Target, an HPr family phosphocarrier protein from Atopobiaceae: MAEKSFQYMVTDAAGLHARPASDLSKFAKSLGSKVTLVKGDKRVDAKSVLMIMAAGVSQGNTVTFEVSGDDAEREAAELEEFCKQNL

Starting design, a 93-residue minibinder: SREEVREALLALAEAAKNYLRAVAAGEPDPGLRENVKGYAEVIGGFVEDDPEARRIIEFIRGLASRPRPPSREVAEEAIRRLEELERRIRASQ

Structure prediction before any mutation:
């Protein structure tokens, strides 16, 4: 099982609010890997829109995505591109 | 899960307090207002058969759904009620 992580700074003026949280959770669900969003001390399942919102990510916050699974390297790259295009 | 709903309800209450703090400061923020409504809508879809969670959501949504922002005094009272609500949410099973 492979693991890959990357950091991303959220640029949306409202942070990871309802719409981008929903888009992120849907994208993460399309991946076979486990996807964890880390902000400070909080570690939340990125496939759960409720938990993404509970993490409280604001504009300018940097979060870490931890991707774990057989395709982690490829799927982390896909997720990072998703973040750049949509977050 | 019940734990995820509880954490999301706390995030919703915090979003509402951010909006109400801006109102109390004389600078109501439409983005903060819409964020409250967005949180309420998403969480609502996860608790359709939980009457207590639905009452909490409707109370908080109502704070952000007025035609005009509330007065400073009303906003400050709403913040106090949200803090009481947060304590009850944290203390719940």
């Amino acid at each position: 099982m492979a693991e890959k992580s990357f950091q991303y700074m959220v640029t949306d003026a409202a942070g990871l609010h309802a719409r981008p949280a929903s888009d992120l959770s849907k994208f993460a669900k399309s991946l076979g890997s486990k996807v964890t969003l880390v902000k400070g001390d909080k570690r939340v399942d990125a496939k759960s829109v409720l938990m993404i919102m509970a993490a409280g990510v604001s504009q300018g916050n940097t979060v870490t995505f931890e991707v774990s699974g057989d395709d982690a390297e490829r799927e982390a790259a896909e997720l990072e591109e998703f973040c750049k295009q949509n977050l | 899960s019940r734990e995820e709903v509880r954490e999301a309800l706390l995030a919703l209450a915090e979003a509402a307090k951010n909006y109400l703090r801006a109102v109390a400061a004389g600078e109501p923020d439409p983005g903060l207002r819409e964020n409250v409504k967005g949180y309420a809508e998403v969480i609502g879809g996860f608790v359709e058969d939980d009457p207590e969670a639905r009452r909490i959501i409707e109370f908080i949504r109502g704070l952000a759904s007025r035609p005009r922002p509330p007065s400073r005094e009303v906003a400050e009272e709403a913040i106090r009620r949200l803090e009481e609500l947060e304590r009850r949410i944290r203390a719940s099973q």

The site is a hydrophobic helical patch on the target (V49, L50, M51, M53) beside a loop carrying H17. From the binder's first helix, E4 and A8 meet the patch, as do Y39, V42, I43 and F46 from its second. None of these binders has been made or assayed; structures and outcomes alike are computed. Substitutions are always in the binder, and each mutant is built on and compared with the baseline, the best design so far.

The first mutant changes V to T at position 5 and A to L at position 8. V5 grazes target L50, and A8 rests against it. The predicted loss is large, and the binder cannot be placed reliably. Leucine may be too bulky where alanine fits.

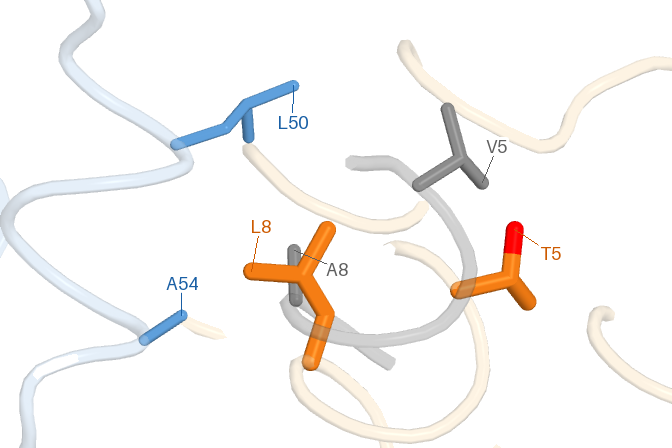
Positions 5 (V to T) and 8 (A to L) near target L50 and A54, with old side chains gray, new ones orange and target residues blue. Only one of the repeated predictions is pictured each time, with dashes for its possible hydrogen bonds; the discussion ignores those that don't recur across predictions.

Next come E to V at position 4 and E to L at position 7. E4 hydrogen-bonds to target S48 and contacts M51; E7 skims target A54. This mutant scores below the baseline, with an uncertain binding mode. Valine's side chain cannot make that hydrogen bond, a plausible cost.

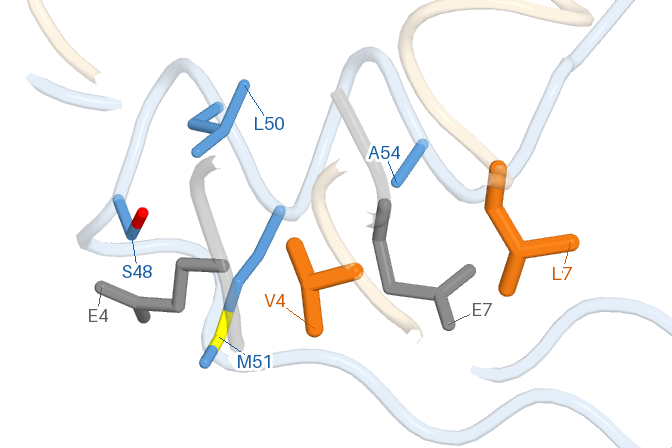
Positions 4 (E to V) and 7 (E to L) near target S48, M51 and A54.

The second helix takes N to K at position 35 and F to H at position 46. N35 hardly reaches target H17 and A18, while F46 covers target V49 and L50. The result is a large predicted gain, and both substitutions carry forward. K35 lies against target H17 and hydrogen-bonds to the backbone of A14 and V57. Binder Y39 gains a bond to the target L16 backbone. H46 keeps only target L50, which binder I43 loses. Lysine's reach to the loop carbonyls probably helps, though its effect is not isolated.

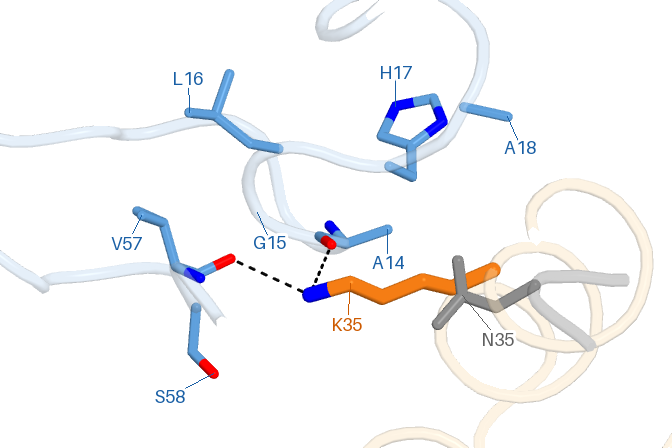
Position 35 (N to K) near target A14, H17, A18 and V57.

E to P at position 4 is paired with E to H at position 7. E4 bonds to target S48 and now touches both L50 and M51; E7 brushes target A54. The pair scores far below the baseline and gives no dependable complex. Proline removes the hydrogen-bonding carboxylate and may distort the helix.

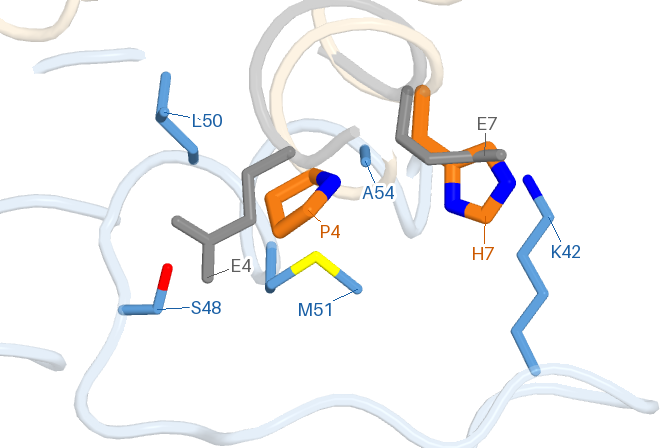
Positions 4 (E to P) and 7 (E to H) near target S48, L50, M51 and A54.

Another mutant has E to Y at position 7, at the fringe of target A54, and Y to F at position 39. Y39 bonds to the target L16 backbone and sits against H17, A18 and M53. A predicted loss follows. Y7 reaches target M51, while F39 keeps just H17 and M53. Either the bulk at 7 or the lost contacts at 39 could be responsible.

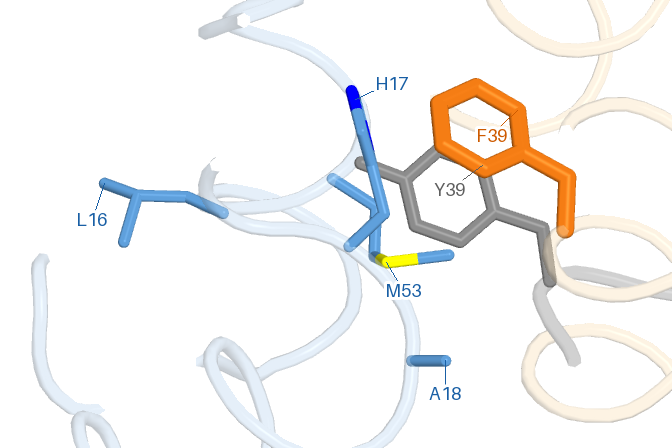
Position 39 (Y to F) near target L16, H17, A18 and M53.

Y to F at position 39 recurs, from the same contacts, with G to A at position 44, which has no lasting target contact. This mutant scores above the baseline and replaces it. F39 gives up the hydrogen bond but retains target H17, A18 and M53, so the hydroxyl appears dispensable. A44 stays off the interface and may steady the helix, although the contacts do not explain the gain.

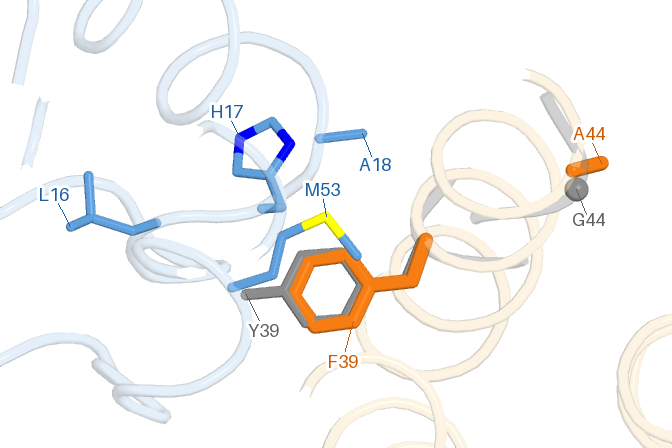
Positions 39 (Y to F) and 44 (G to A), with target L16, H17, A18 and M53.

F to V at position 39 and H to F at position 46 replace the ring against target H17, A18 and M53 and the ring against L50. The predicted loss is large, leaving no trustworthy placement. Since the starting design docks with F46, suspicion falls on valine, which is short and poorly suited to helices.

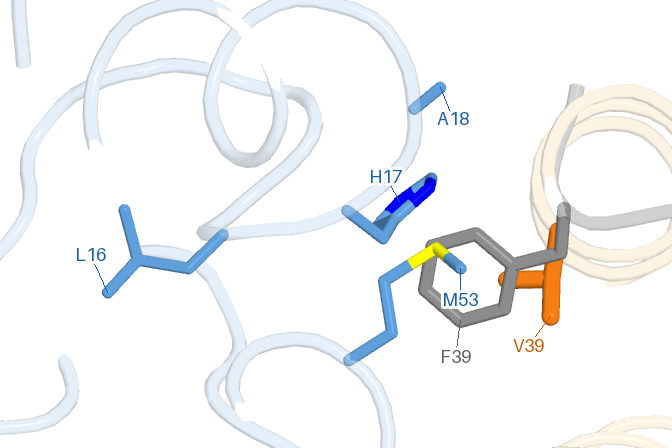
Position 39 (F to V) near target H17, A18 and M53.

E to V at position 4 now accompanies K to P at position 35. E4 bonds to target S48 beside L50 and M51, and K35 to the target A14 backbone beside H17. The mutant scores far below the baseline, its position on the target unresolved. Neither new side chain can form those bonds, and proline probably disrupts the second helix.

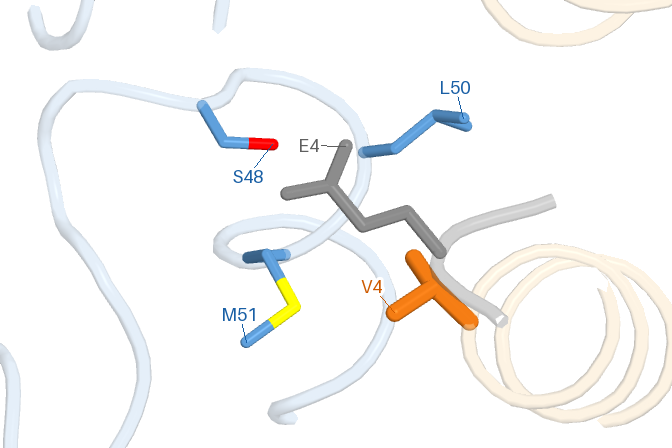
Position 4 (E to V) near target S48, L50 and M51.

The next pair is A to V at position 11 and F to Y at position 39. A11 lightly touches target M53 and A54; F39 meets target H17, A18 and M53. A large predicted loss results. Binder V11, V42 and H46 gain target A54, A18 and V49 respectively, but Y39 loses A18, E4 loses L50, and K35 loses its A14 bond. Valine may nudge the binder out of register.

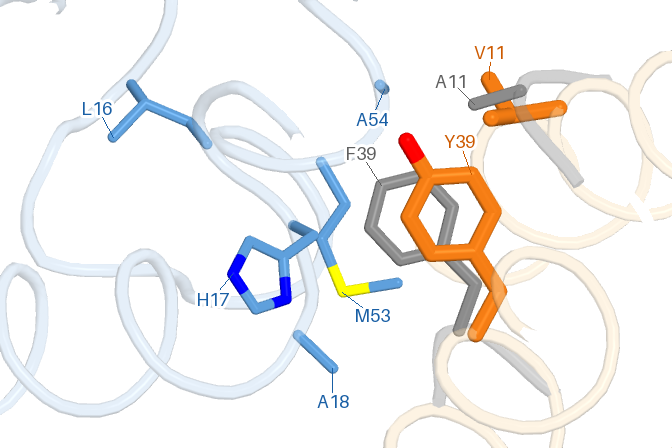
Positions 11 (A to V) and 39 (F to Y) near target H17, A18, M53 and A54.

V to E at position 5 comes with K to E at position 35. V5 grazes target L50, while K35 engages target A14 and H17. This scores far below the baseline, with no reliable arrangement. Glutamate cannot donate a hydrogen bond to a backbone carbonyl, and a charge near L50 may also be unfavorable.

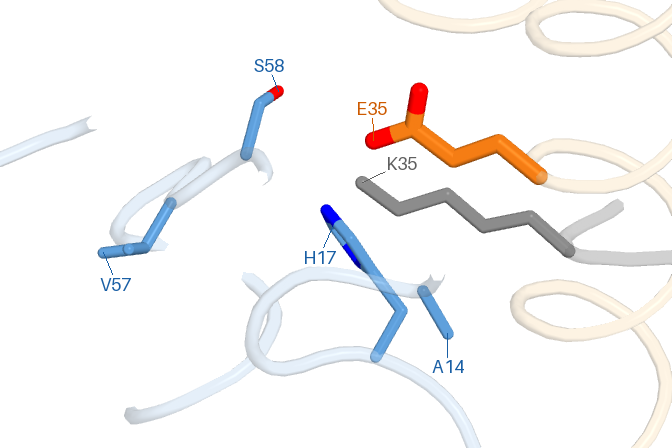
Position 35 (K to E) near target A14, H17 and V57.

Then come L to I at position 9 and G to I at position 31. L9 makes no consistent target contact, and G31 only just reaches target A14. The outcome is a predicted gain, and both enter the baseline. I31 nestles against target A13 and A14, while I9 remains outside the interface. Covering those small nonpolar residues is the likelier cause, but I9 may contribute.

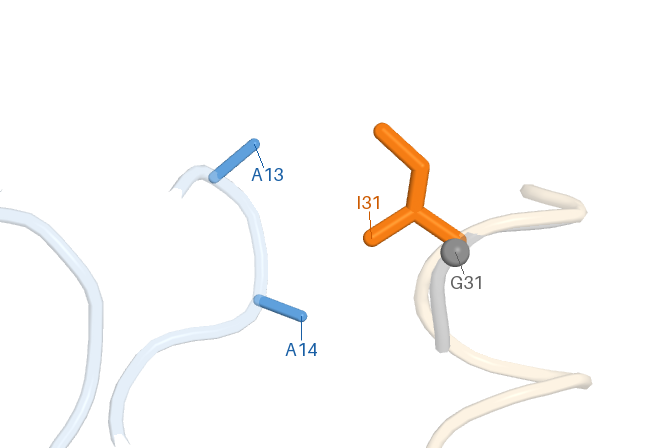
Position 31 (G to I) near target A13 and A14.

F to Y at position 39 and H to Y at position 46 alter the residues meeting target H17, A18 and M53, and target L50, respectively. The mutant scores below the baseline. Y39 keeps those contacts and bonds to the target L16 backbone, and Y46 adds target V49, so the contacts do not account for the loss.

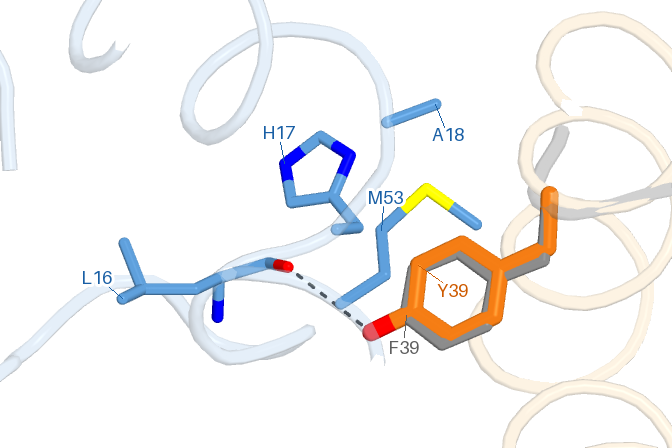
Position 39 (F to Y) near target L16, H17, A18 and M53.

E to M at position 7 is combined with K to S at position 35. E7 by now leans on target M51, and K35 bonds to target A14 while lying along H17. The prediction is a large loss. M7 preserves the M51 contact, but S35 loses the bond and scarcely reaches H17, suggesting that serine is too short.

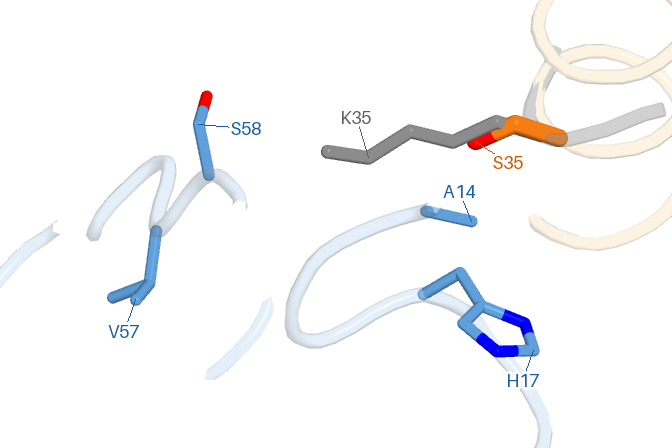
Position 35 (K to S) near target A14, H17 and V57.

A to L at position 8 joins F to M at position 39. A8 rests on target L50, and F39 on target H17, A18 and M53. The mutant shows a large predicted loss and cannot be docked with confidence. Both mutants carrying L8 end this way, which fits crowding against L50, though flexible methionine may also be a poor stand-in for the flat ring.

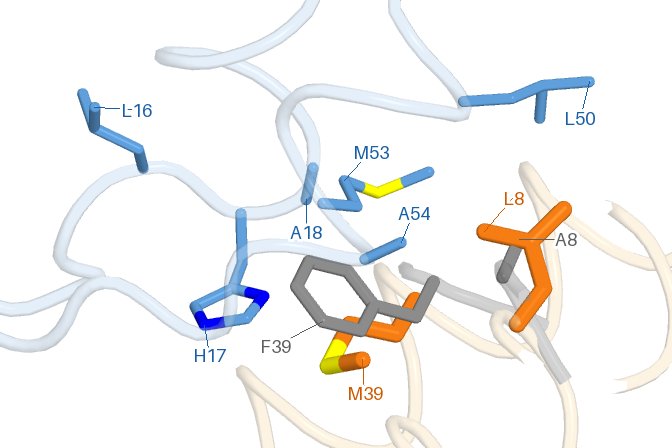
Positions 8 (A to L) and 39 (F to M) near target H17, A18, L50 and M53.

K to S at position 35 appears again, with I to L at position 43. K35 engages target A14 and H17, and I43 sits against target L50 and M53. This pair scores far below the baseline. S35 keeps only H17, and L43 merely grazes L50. Binder E4 loses its bond to target S48, E7 loses M51 and I31 loses A14, suggesting a loosening across the modelled interface.

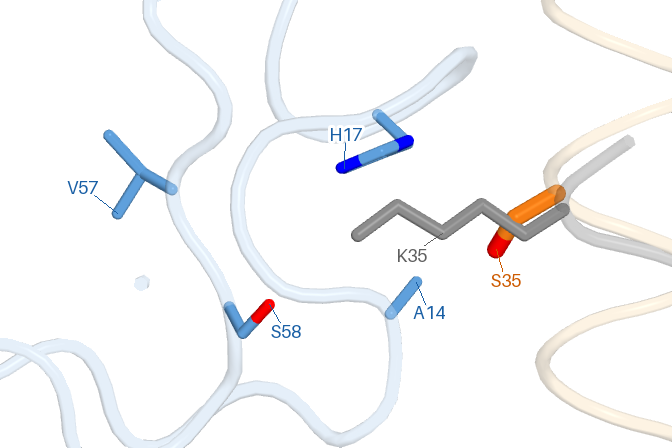
Position 35 (K to S) near target A14, H17 and V57.

The next mutant has F to L at position 39 and I to V at position 43. Both old residues touch target M53, with F39 also on H17 and A18, and I43 on L50. A large predicted loss follows. L39 retains only M53, and V43 just skims L50. Binder E4 loses target L50, E7 loses M51 and K35 loses its A14 bond. The smaller side chains probably underfill the center of the interface.

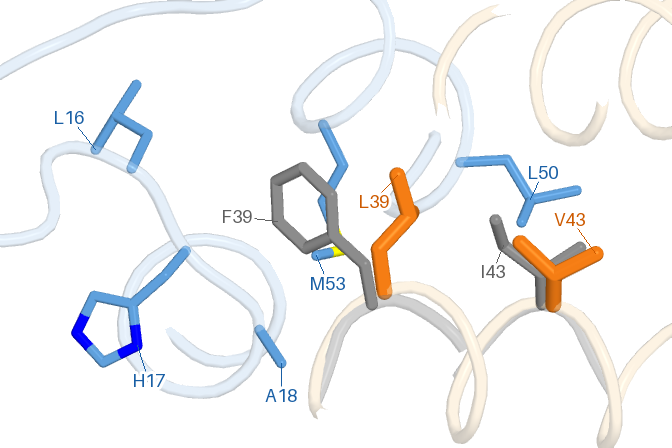
Positions 39 (F to L) and 43 (I to V) near target H17, A18, L50 and M53.

K to R at position 35 goes with F to L at position 39. K35 bonds to the target A14 backbone beside H17, and F39 covers target H17, A18 and M53. The mutant scores far below the baseline. R35 turns to bond with target S58, and L39 again holds only M53. Binder I31 leaves target A13 and A14, and binder V42 leaves target V49. Positive charge alone may not be enough at 35, but the missing ring could also explain the loss.

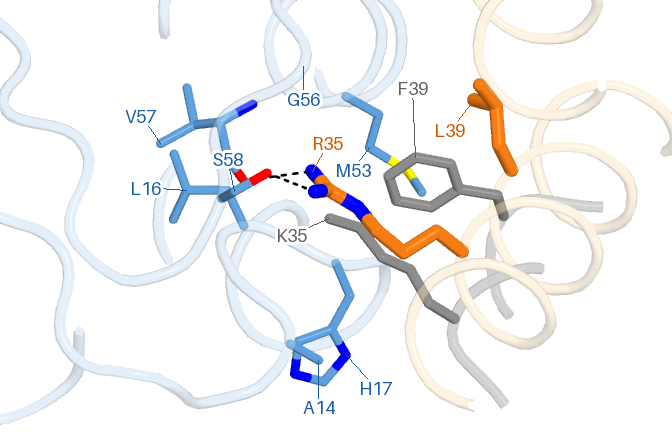
Positions 35 (K to R) and 39 (F to L) near target A14, H17, M53 and S58.

The best design overall: SREEVREAILALAEAAKNYLRAVAAGEPDPILREKVKGFAEVIAGHVEDDPEARRIIEFIRGLASRPRPPSREVAEEAIRRLEELERRIRASQ

It carries L to I at position 9, G to I at 31, N to K at 35, Y to F at 39, G to A at 44 and F to H at 46. It scores far above the starting design, and its interface is predicted with confidence.

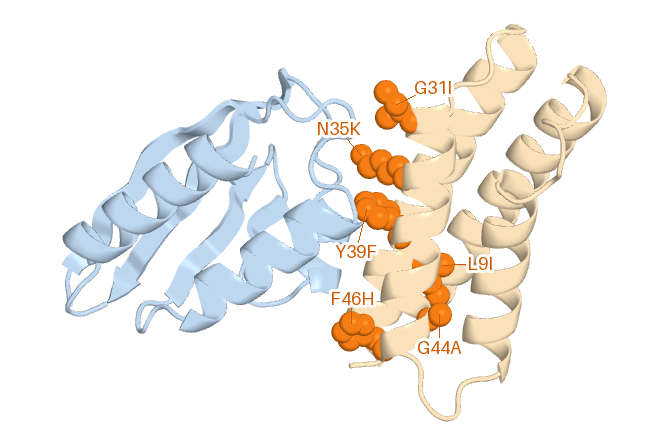
The final complex, with the target pale blue, the binder pale orange and the side chains that differ from the start as orange spheres.

Against this target, the predictions favor a closely fitted nonpolar center with a hydrogen bond on either side. In the center, binder F39 lays an aromatic ring across target H17, A18 and M53, while binder V42, I43 and H46 together cover target V49, L50 and M53. On the loop side, a lysine at 35 reaches the target A14 backbone, and an isoleucine at 31 covers target A13 and A14. On the first helix, a glutamate at 4 bonds to target S48, E7 leans on target M51, and small alanines at 8 and 11 fit against target L50 and A54.

Substitutions come in pairs here, so each single-position preference is an inference. The predictions argue against larger residues at 8 and 11, nonaromatic ones at 39, leucine or valine at 43, and giving up either E4 or K35. They also show that extra contacts do not guarantee a gain, as with tyrosines at 39 and 46.